Q: What is the target, and what is its binding site like?

A: It is PSF2, a subunit of the GINS DNA replication complex. The site combines strands, loops and a helical face.

Q: The target sequence is: MDAAEVEFLAEKELVTIIPNFSLDKIYLIGVPLWLAINLKQRQKCRLLPPEWMDVEKLEKIRDQERKEATFTPMPSPYYMELTKLLLNHASDNIPKADEIRTLIKDVWDTRVAKLRVSADSFVSQQEAHAKLDNLTLMEINTSGAFLTQALNHMYKLRTNLQPSAGAQSQDL

The starting binder, a nanobody, is: DVQLQASGGGSVQAGGSLRLSCVASQNIDDDWFFGWYRQVPGSQRERVALIFAGYTIIAGSVEGRFTISRDNAKNSIYLQMNNLKPEDSAVYYCRAIWEGEYWGQGTQVTVSS

Modelled complex:
């Protein structure tokens, strides 16, 4: 599944909105993200960010992600896509939006780095300490070419370290 | 104050169709929220279909069978109900929200096996 298909699925996720009715009472409606963005662009609503888009909650996730070799369960399989879309179209409805952006990037970067380490351990046939449980589809899709490059690099290193094989092939 | 009058209910055999109408007493436009809800005695009112700002949301239990539409020139909101099932039997209420919240008095739908 490519990145465009993951983004399409992310847009089906439900988001709570507050319609801009002309009365003092607030109403909450769950709608697909694509509809929430359309209504926000037309000034028909404001959005409520998901409960997990909170500085304290994301700091806890980031700290756990940095502490453990395994992957922390994410609050959404589309956490990166939801964050990007909500910050692009409704940042005025997200408290501390800049901090949220940084925290989500930190979580993403930490998880990609772990995936790189796990790929290296698998290739060397050392203990696989990190399981791939809880990875998102976007992280897997983004890391596909990276994983291939890491594997090719490790094979070249193994070939260069073999005393009998290193000089014989096409090197002349 | 806005009055909503719901009509179009009745008795029909399973597999049949009904069209509910809700007429508002004053002009409506696309900024108004409209919804159809249904209630079986002893249960909570459940959402069936919404229309807001040109978009519709249909409850999963009736998806593919029910359609909501709006005719602003007639100040009317419709619920087209196809392939009716006995579990669709309920009192159906229309709801409108903009400068206030208004409910119709309801119309009974009875679907026999």
């Amino acid at each position: 599944m490519d990145a465009a298909e993951v983004e399409f699925l992310a847009e089906k996720e439900l988001v709570t909105i507050i319609p801009n009715f002309s009365l003092d009472k607030i109403y909450l409606i769950g709608v697909p993200l694509w509809l929430a963005i359309n209504l926000k662009q037309r000034q028909k609503c404001r959005l409520l960010p998901p409960e997990w888009m909170d500085v304290e909650k994301l700091e806890k996730i980031r700290d756990q992600e940095r502490k453990e070799a395994t992957f922390t369960p994410m609050p959404s399989p589309y956490y990166m896509e939801l964050t990007k879309l909500l910050l692009n179209h409704a940042s005025d409805n997200i408290p501390k939006a800049d901090e949220i952006r940084t925290l989500i990037k930190d979580v993403w970067d930490t998880r990609v780095a772990k995936l790189r380490v796990s790929a290296d351990s698998f290739v060397s046939q050392q203990e696989a300490h990190a399981k791939l449980d809880n990875l998102t589809l976007m992280e897997i899709n983004t890391s596909g070419a990276f994983l291939t490059q890491a594997l090719n690099h490790m094979y070249k290193l193994r070939t260069n370290l073999q005393p009998s094989a290193g000089a014989q092939s096409q090197d002349l | 104050d806005v009055q909503l009058q719901a009509s179009g209910g009745g008795s029909v055999q399973a597999g049949g169709s009904l069209r509910l109408s809700c007429v508002a007493s004053q002009n409506i436009d696309d900024d108004w929220f409209f919804g159809w809800y249904r209630q079986v005695p002893g249960s909570q009112r459940e959402r069936v279909a919404l229309i807001f700002a040109g978009y519709t949301i249909i409850a999963g239990s009736v998806e593919g069978r029910f359609t909501i539409s709006r005719d602003n020139a007639k100040n009317s909101i419709y619920l087209q109900m196809n392939n009716l099932k006995p579990e669709d039997s309920a009192v159906y209420y229309c709801r409108a929200i903009w400068e206030g919240e208004y409910w119709g008095q309801g119309t009974q739908v009875t679907v026999s096996s």

How should I read the results?

A: Every structure and outcome here is a computed prediction, and none comes from an experiment. Numbering runs sequentially along each chain, without an antibody scheme. Mutations are always in the binder and are made on the parent sequence, the best design so far.

Q: Round 1 is E101S. Which is predicted to bind more tightly, the variant or the parent sequence?

A: The parent, by far. The binder's CDR3 Glu101 forms a salt bridge with target Lys25 and a hydrogen bond to target Tyr27. With serine, no reliable pose emerges, so this particular design may depend on those links.

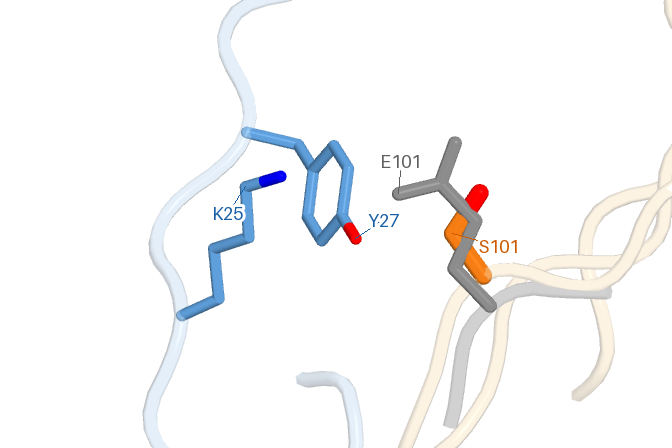
E101S laid onto the parent's pose near Lys25 and Tyr27, with the old side chain gray, the new one orange and target residues blue. Here and below, any dashes link polar atoms that lie close in one sampled model; only those that persist from model to model count as bonds in the text.

Q: Are F52Y and W98Y together deleterious to predicted binding?

A: No, they are about neutral. In CDR2, binder Tyr52 keeps target Leu39 but loses Pro19 and Phe21. In CDR3, Tyr98 keeps target Phe21 but loses Ser22. The pose shifts, and binder Phe33 gains target Ile17, Pro19 and Leu39, perhaps compensating.

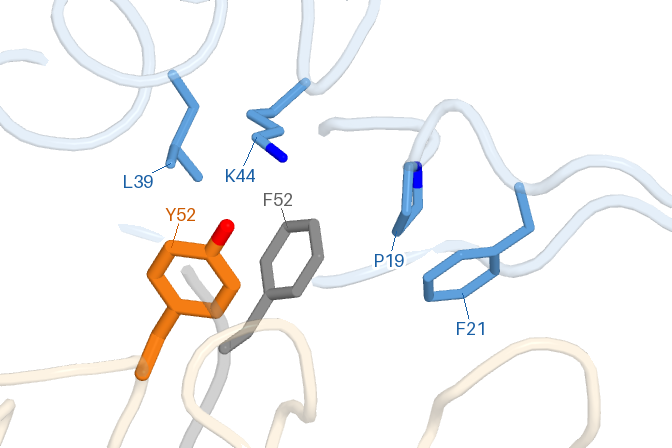
F52Y beside target Pro19, Phe21, Leu39 and Lys44.

Q: Do D31E and I97L compromise predicted binding?

A: Yes. CDR1 Glu31 keeps the salt bridge to target Lys44, and CDR3 Leu97 still rests against target Phe21 and Tyr27. However, binder Trp98 and Glu101 lose their hydrogen bonds to the target. Neither mutation can be blamed individually.

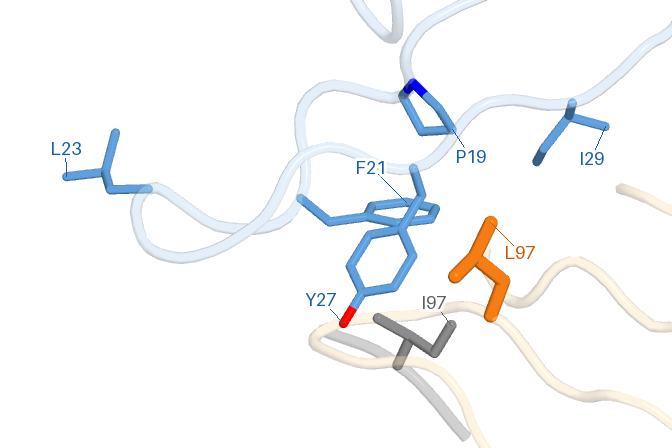
I97L among target Phe21, Tyr27 and Ile29.

Q: What is the verdict on I97F?

A: Neutral; predicted binding is flat. The larger ring keeps target Phe21 but loses Tyr27. The pose shifts, and binder Asp31 gains a salt bridge with target Arg42, so the interface seems to trade some contacts for others.

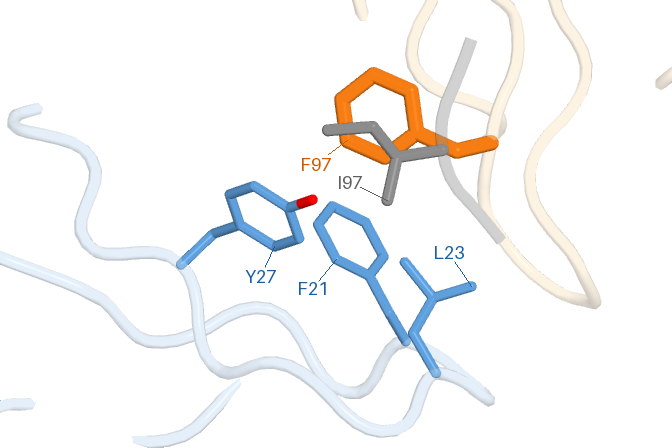
I97F near target Phe21, Leu23 and Tyr27.

Q: How does F33T with Y55D stack up against the parent sequence?

A: Far behind in the prediction, with no dependable pose. The binder's CDR1 Phe33 covers target Phe21 and Ile29, and its CDR2 Tyr55 covers target Trp34 and Leu35. Small polar replacements probably suit these greasy surfaces poorly.

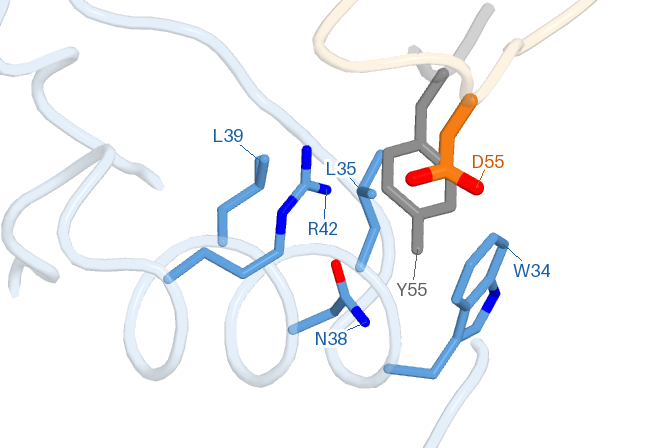
Y55D facing target Trp34, Leu35 and Arg42.

Q: Gain, loss or no change from W98Y alone?

A: A predicted gain, and it enters the parent sequence. Binder Trp98 lies against target Phe21 and Ser22, with a backbone hydrogen bond to the latter, whereas tyrosine only grazes Phe21 and Leu23. Binder Glu101 also loses its salt bridge and hydrogen bond.

The benefit may arise elsewhere. Binder Arg47 now hydrogen-bonds to the backbone of target Gly30, and binder Tyr55 and Ile57 reach target Leu39 and Pro32, respectively.

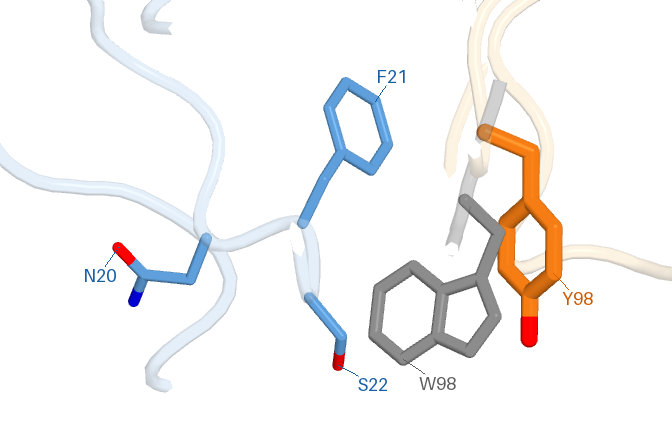
W98Y beside target Asn20, Phe21 and Ser22.

Q: Round 7 pairs Y55R with I97L. Which is expected to bind more tightly, variant or parent?

A: The parent, by a wide margin. Binder Tyr55 spans target Trp34, Leu35, Asn38, Leu39 and Arg42, while arginine keeps only Leu35. Binder Leu97 adds target Ile29 to its contacts, so the lost ring is the likelier cause.

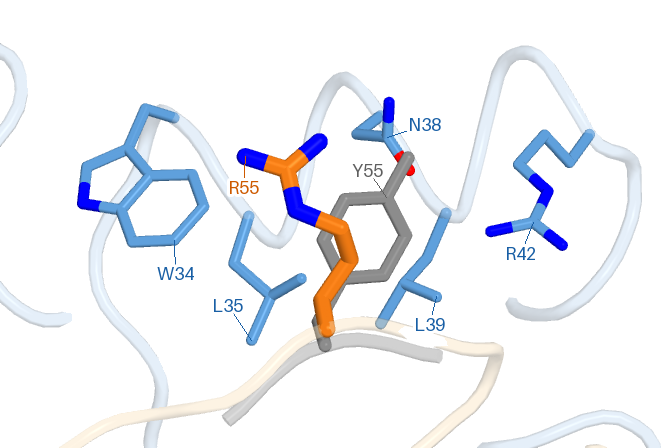
Y55R facing target Trp34, Leu35, Leu39 and Arg42.

Q: Are D31N and F52M deleterious?

A: Yes, according to the prediction. Binder Asn31 trades the salt bridge with target Lys44 for a hydrogen bond, and Met52 keeps target Pro19 and Phe21 but loses Leu39. Either the missing charge or the reduced packing could be responsible.

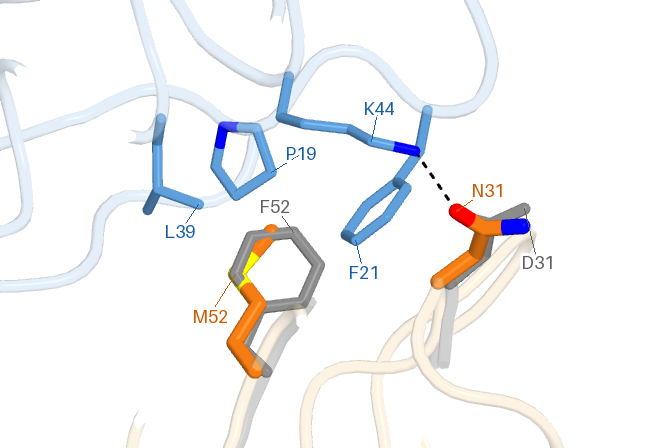
F52M and D31N near target Pro19, Phe21, Leu39 and Lys44.

Q: Do Y55G and E101D compromise predicted binding?

A: Yes, severely, and no trustworthy pose is found. Glycine leaves no side chain to cover the target helix, and aspartate shortens a binder residue that rests on target Tyr27. The former looks more disruptive, though they are not separated.

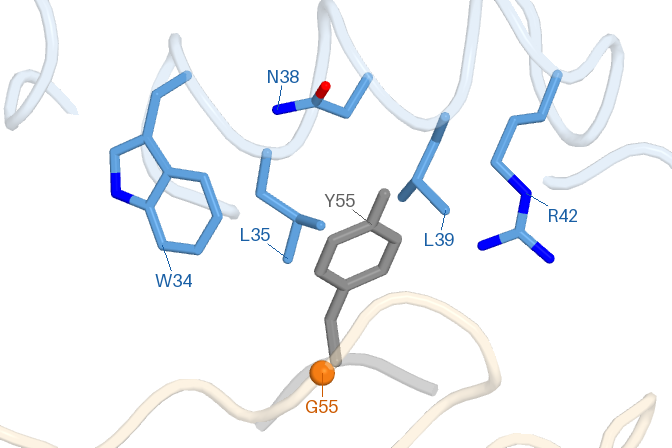
Y55G laid onto the parent's pose near target Trp34, Leu35 and Leu39.

Q: What verdict would you give Y55E with E99M?

A: Unfavorable; predicted binding goes down. Binder Glu55 keeps target Leu35 and forms a salt bridge with Arg42, but gives up Trp34, Asn38 and Leu39. CDR3 Met99, like the glutamate before it, only brushes target Leu23. The new charge pair apparently cannot replace the ring's broad coverage.

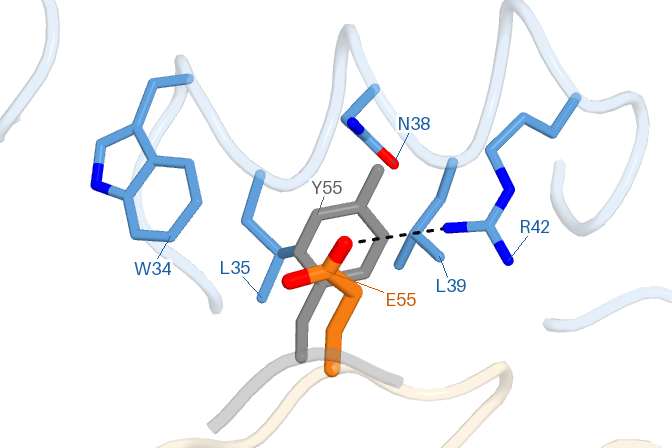
Y55E near target Trp34, Leu35 and Arg42.

Q: How does L50T with Y55L stack up?

A: Far behind the parent in predicted binding, with no credible pose. The binder's CDR2 Leu50 makes only glancing contact with target Gly30, Val31 and Leu35. Greasiness alone may not suffice at binder position 55, although the threonine could also hurt.

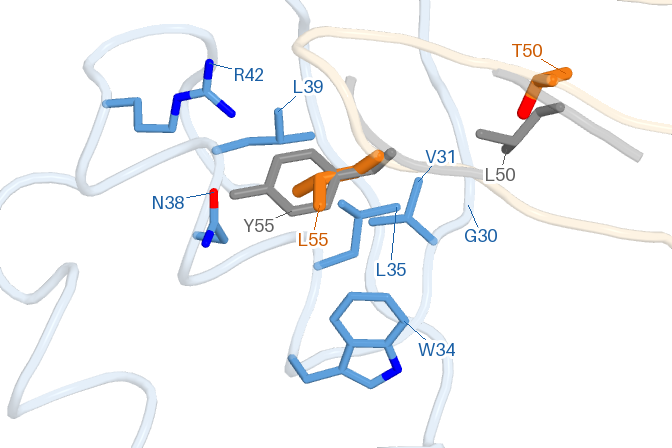
Y55L and L50T near target Gly30, Val31, Trp34 and Leu35.

Q: Gain, loss or no change from I97Q?

A: A large predicted loss, leaving the pose uncertain. Binder Ile97 sits against the rings of target Phe21 and Tyr27, where a polar amide would probably shed water without finding good hydrogen-bond partners.

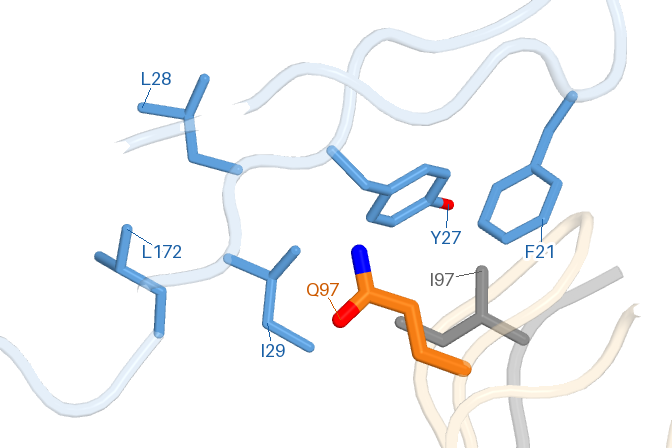
I97Q near target Phe21, Tyr27 and Ile29.

Q: Round 13 combines L50I with I97Q. Which is predicted to bind more tightly, variant or parent?

A: The parent, by far, and the variant cannot be placed reliably. Glutamine alone does as much, so this says little about isoleucine at binder position 50, except that it offers no rescue.

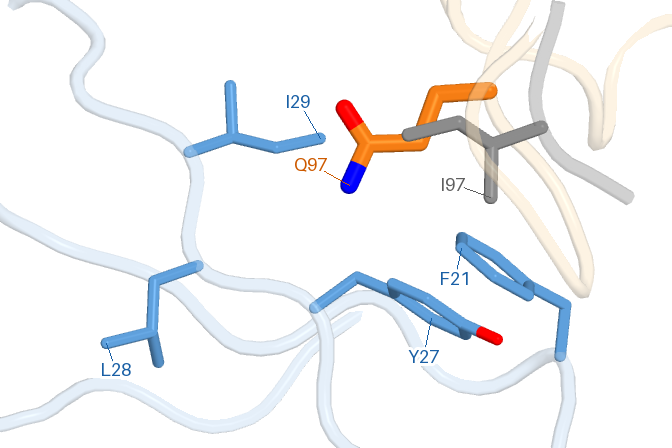
I97Q beside target Phe21, Tyr27, Leu28 and Ile29.

Q: Is A53V deleterious to predicted binding?

A: Yes, strongly. CDR2 Val53 keeps alanine's backbone hydrogen bond to target Arg42 and adds packing against Leu39, Arg42 and Lys44. The contacts do not explain the drop, though a branched, greasy group may sit badly between two charged residues.

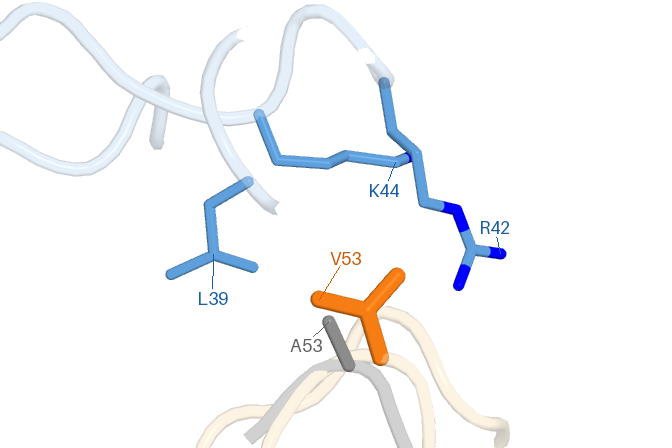
A53V among target Leu39, Arg42 and Lys44.

Q: Do A53E and I97L compromise predicted binding?

A: No, they improve it, and both join W98Y in the parent sequence. Binder Glu53 replaces the backbone hydrogen bond with a salt bridge to target Arg42, and Leu97 adds target Ile29 to Phe21 and Tyr27.

The pose shifts: binder Phe33 gains target Pro19 and Leu39, while binder Phe52 loses target Pro19 and Phe21. Since I97L also appears in two losing pairs, the salt bridge is a tempting explanation, but neither mutation is tested alone.

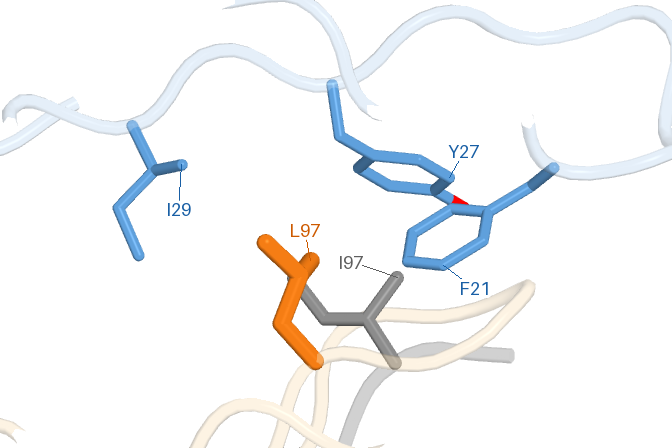
I97L against target Phe21, Tyr27 and Ile29.

Q: What is the verdict on I57V with E101S?

A: Neutral; predicted binding is flat, and the parent stays. CDR2 Val57 keeps target Pro32 and adds Trp34, while binder Ser101 still touches target Tyr27. Unlike in round 1, the parent's Glu101 has no salt bridge to lose, which may be why serine is tolerated.

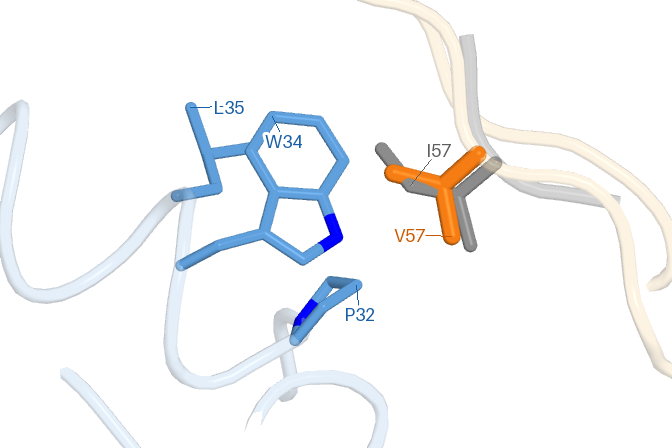
I57V near target Pro32, Trp34 and Leu35.

Q: How does F33I with E53L stack up against the parent sequence?

A: Behind it in the prediction. Binder Ile33 keeps target Pro19, Phe21 and Ile29 but loses Leu39. Binder Leu53 leans on target Lys44 and forfeits the salt bridge to Arg42. Either loss could matter.

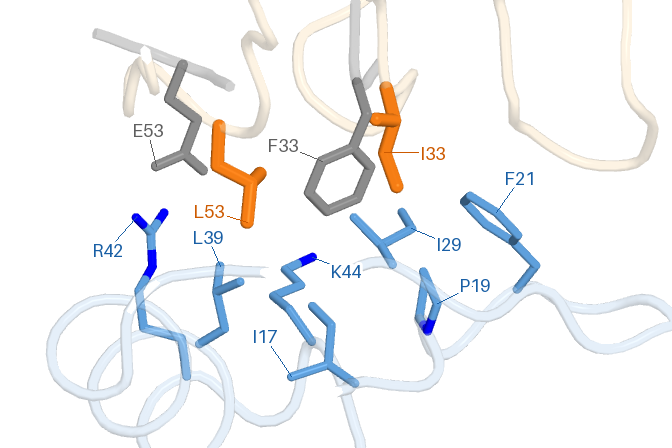
F33I and E53L near target Phe21, Ile29, Leu39, Arg42 and Lys44.

Q: Which design is best overall?

A: The one carrying A53E, I97L and W98Y. It is predicted to bind far better than the start, with a confidently modelled interface.

Its sequence is: DVQLQASGGGSVQAGGSLRLSCVASQNIDDDWFFGWYRQVPGSQRERVALIFEGYTIIAGSVEGRFTISRDNAKNSIYLQMNNLKPEDSAVYYCRALYEGEYWGQGTQVTVSS

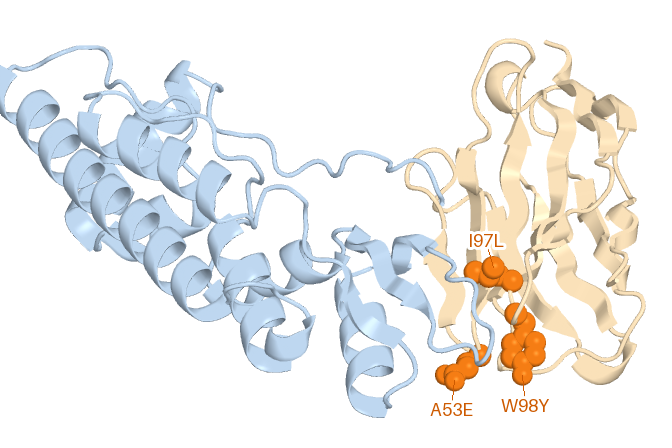
The final complex, with the target pale blue, the binder pale orange and the changed side chains as orange spheres.

Q: What does this target want from a binder?

A: The predictions favor hydrophobic cover for two patches. Binder Phe33 and a nonpolar residue at 97 cover the area around target Phe21, Tyr27 and Ile29. Binder Tyr55 lies on target Trp34 and Leu35, with binder Phe52 nearby on target Leu39. Every replacement of Tyr55 fares worse, though always alongside another mutation.

At the charged edge, they favor acidic residues, with binder Asp31 facing target Lys44 and binder Glu53 facing target Arg42. Tyrosine is preferred to tryptophan at binder position 98, while the need for Glu101 seems to depend on the surrounding design.

They argue against glutamine at binder position 97, valine and possibly leucine at 53, and giving up the rings at 33 or 55.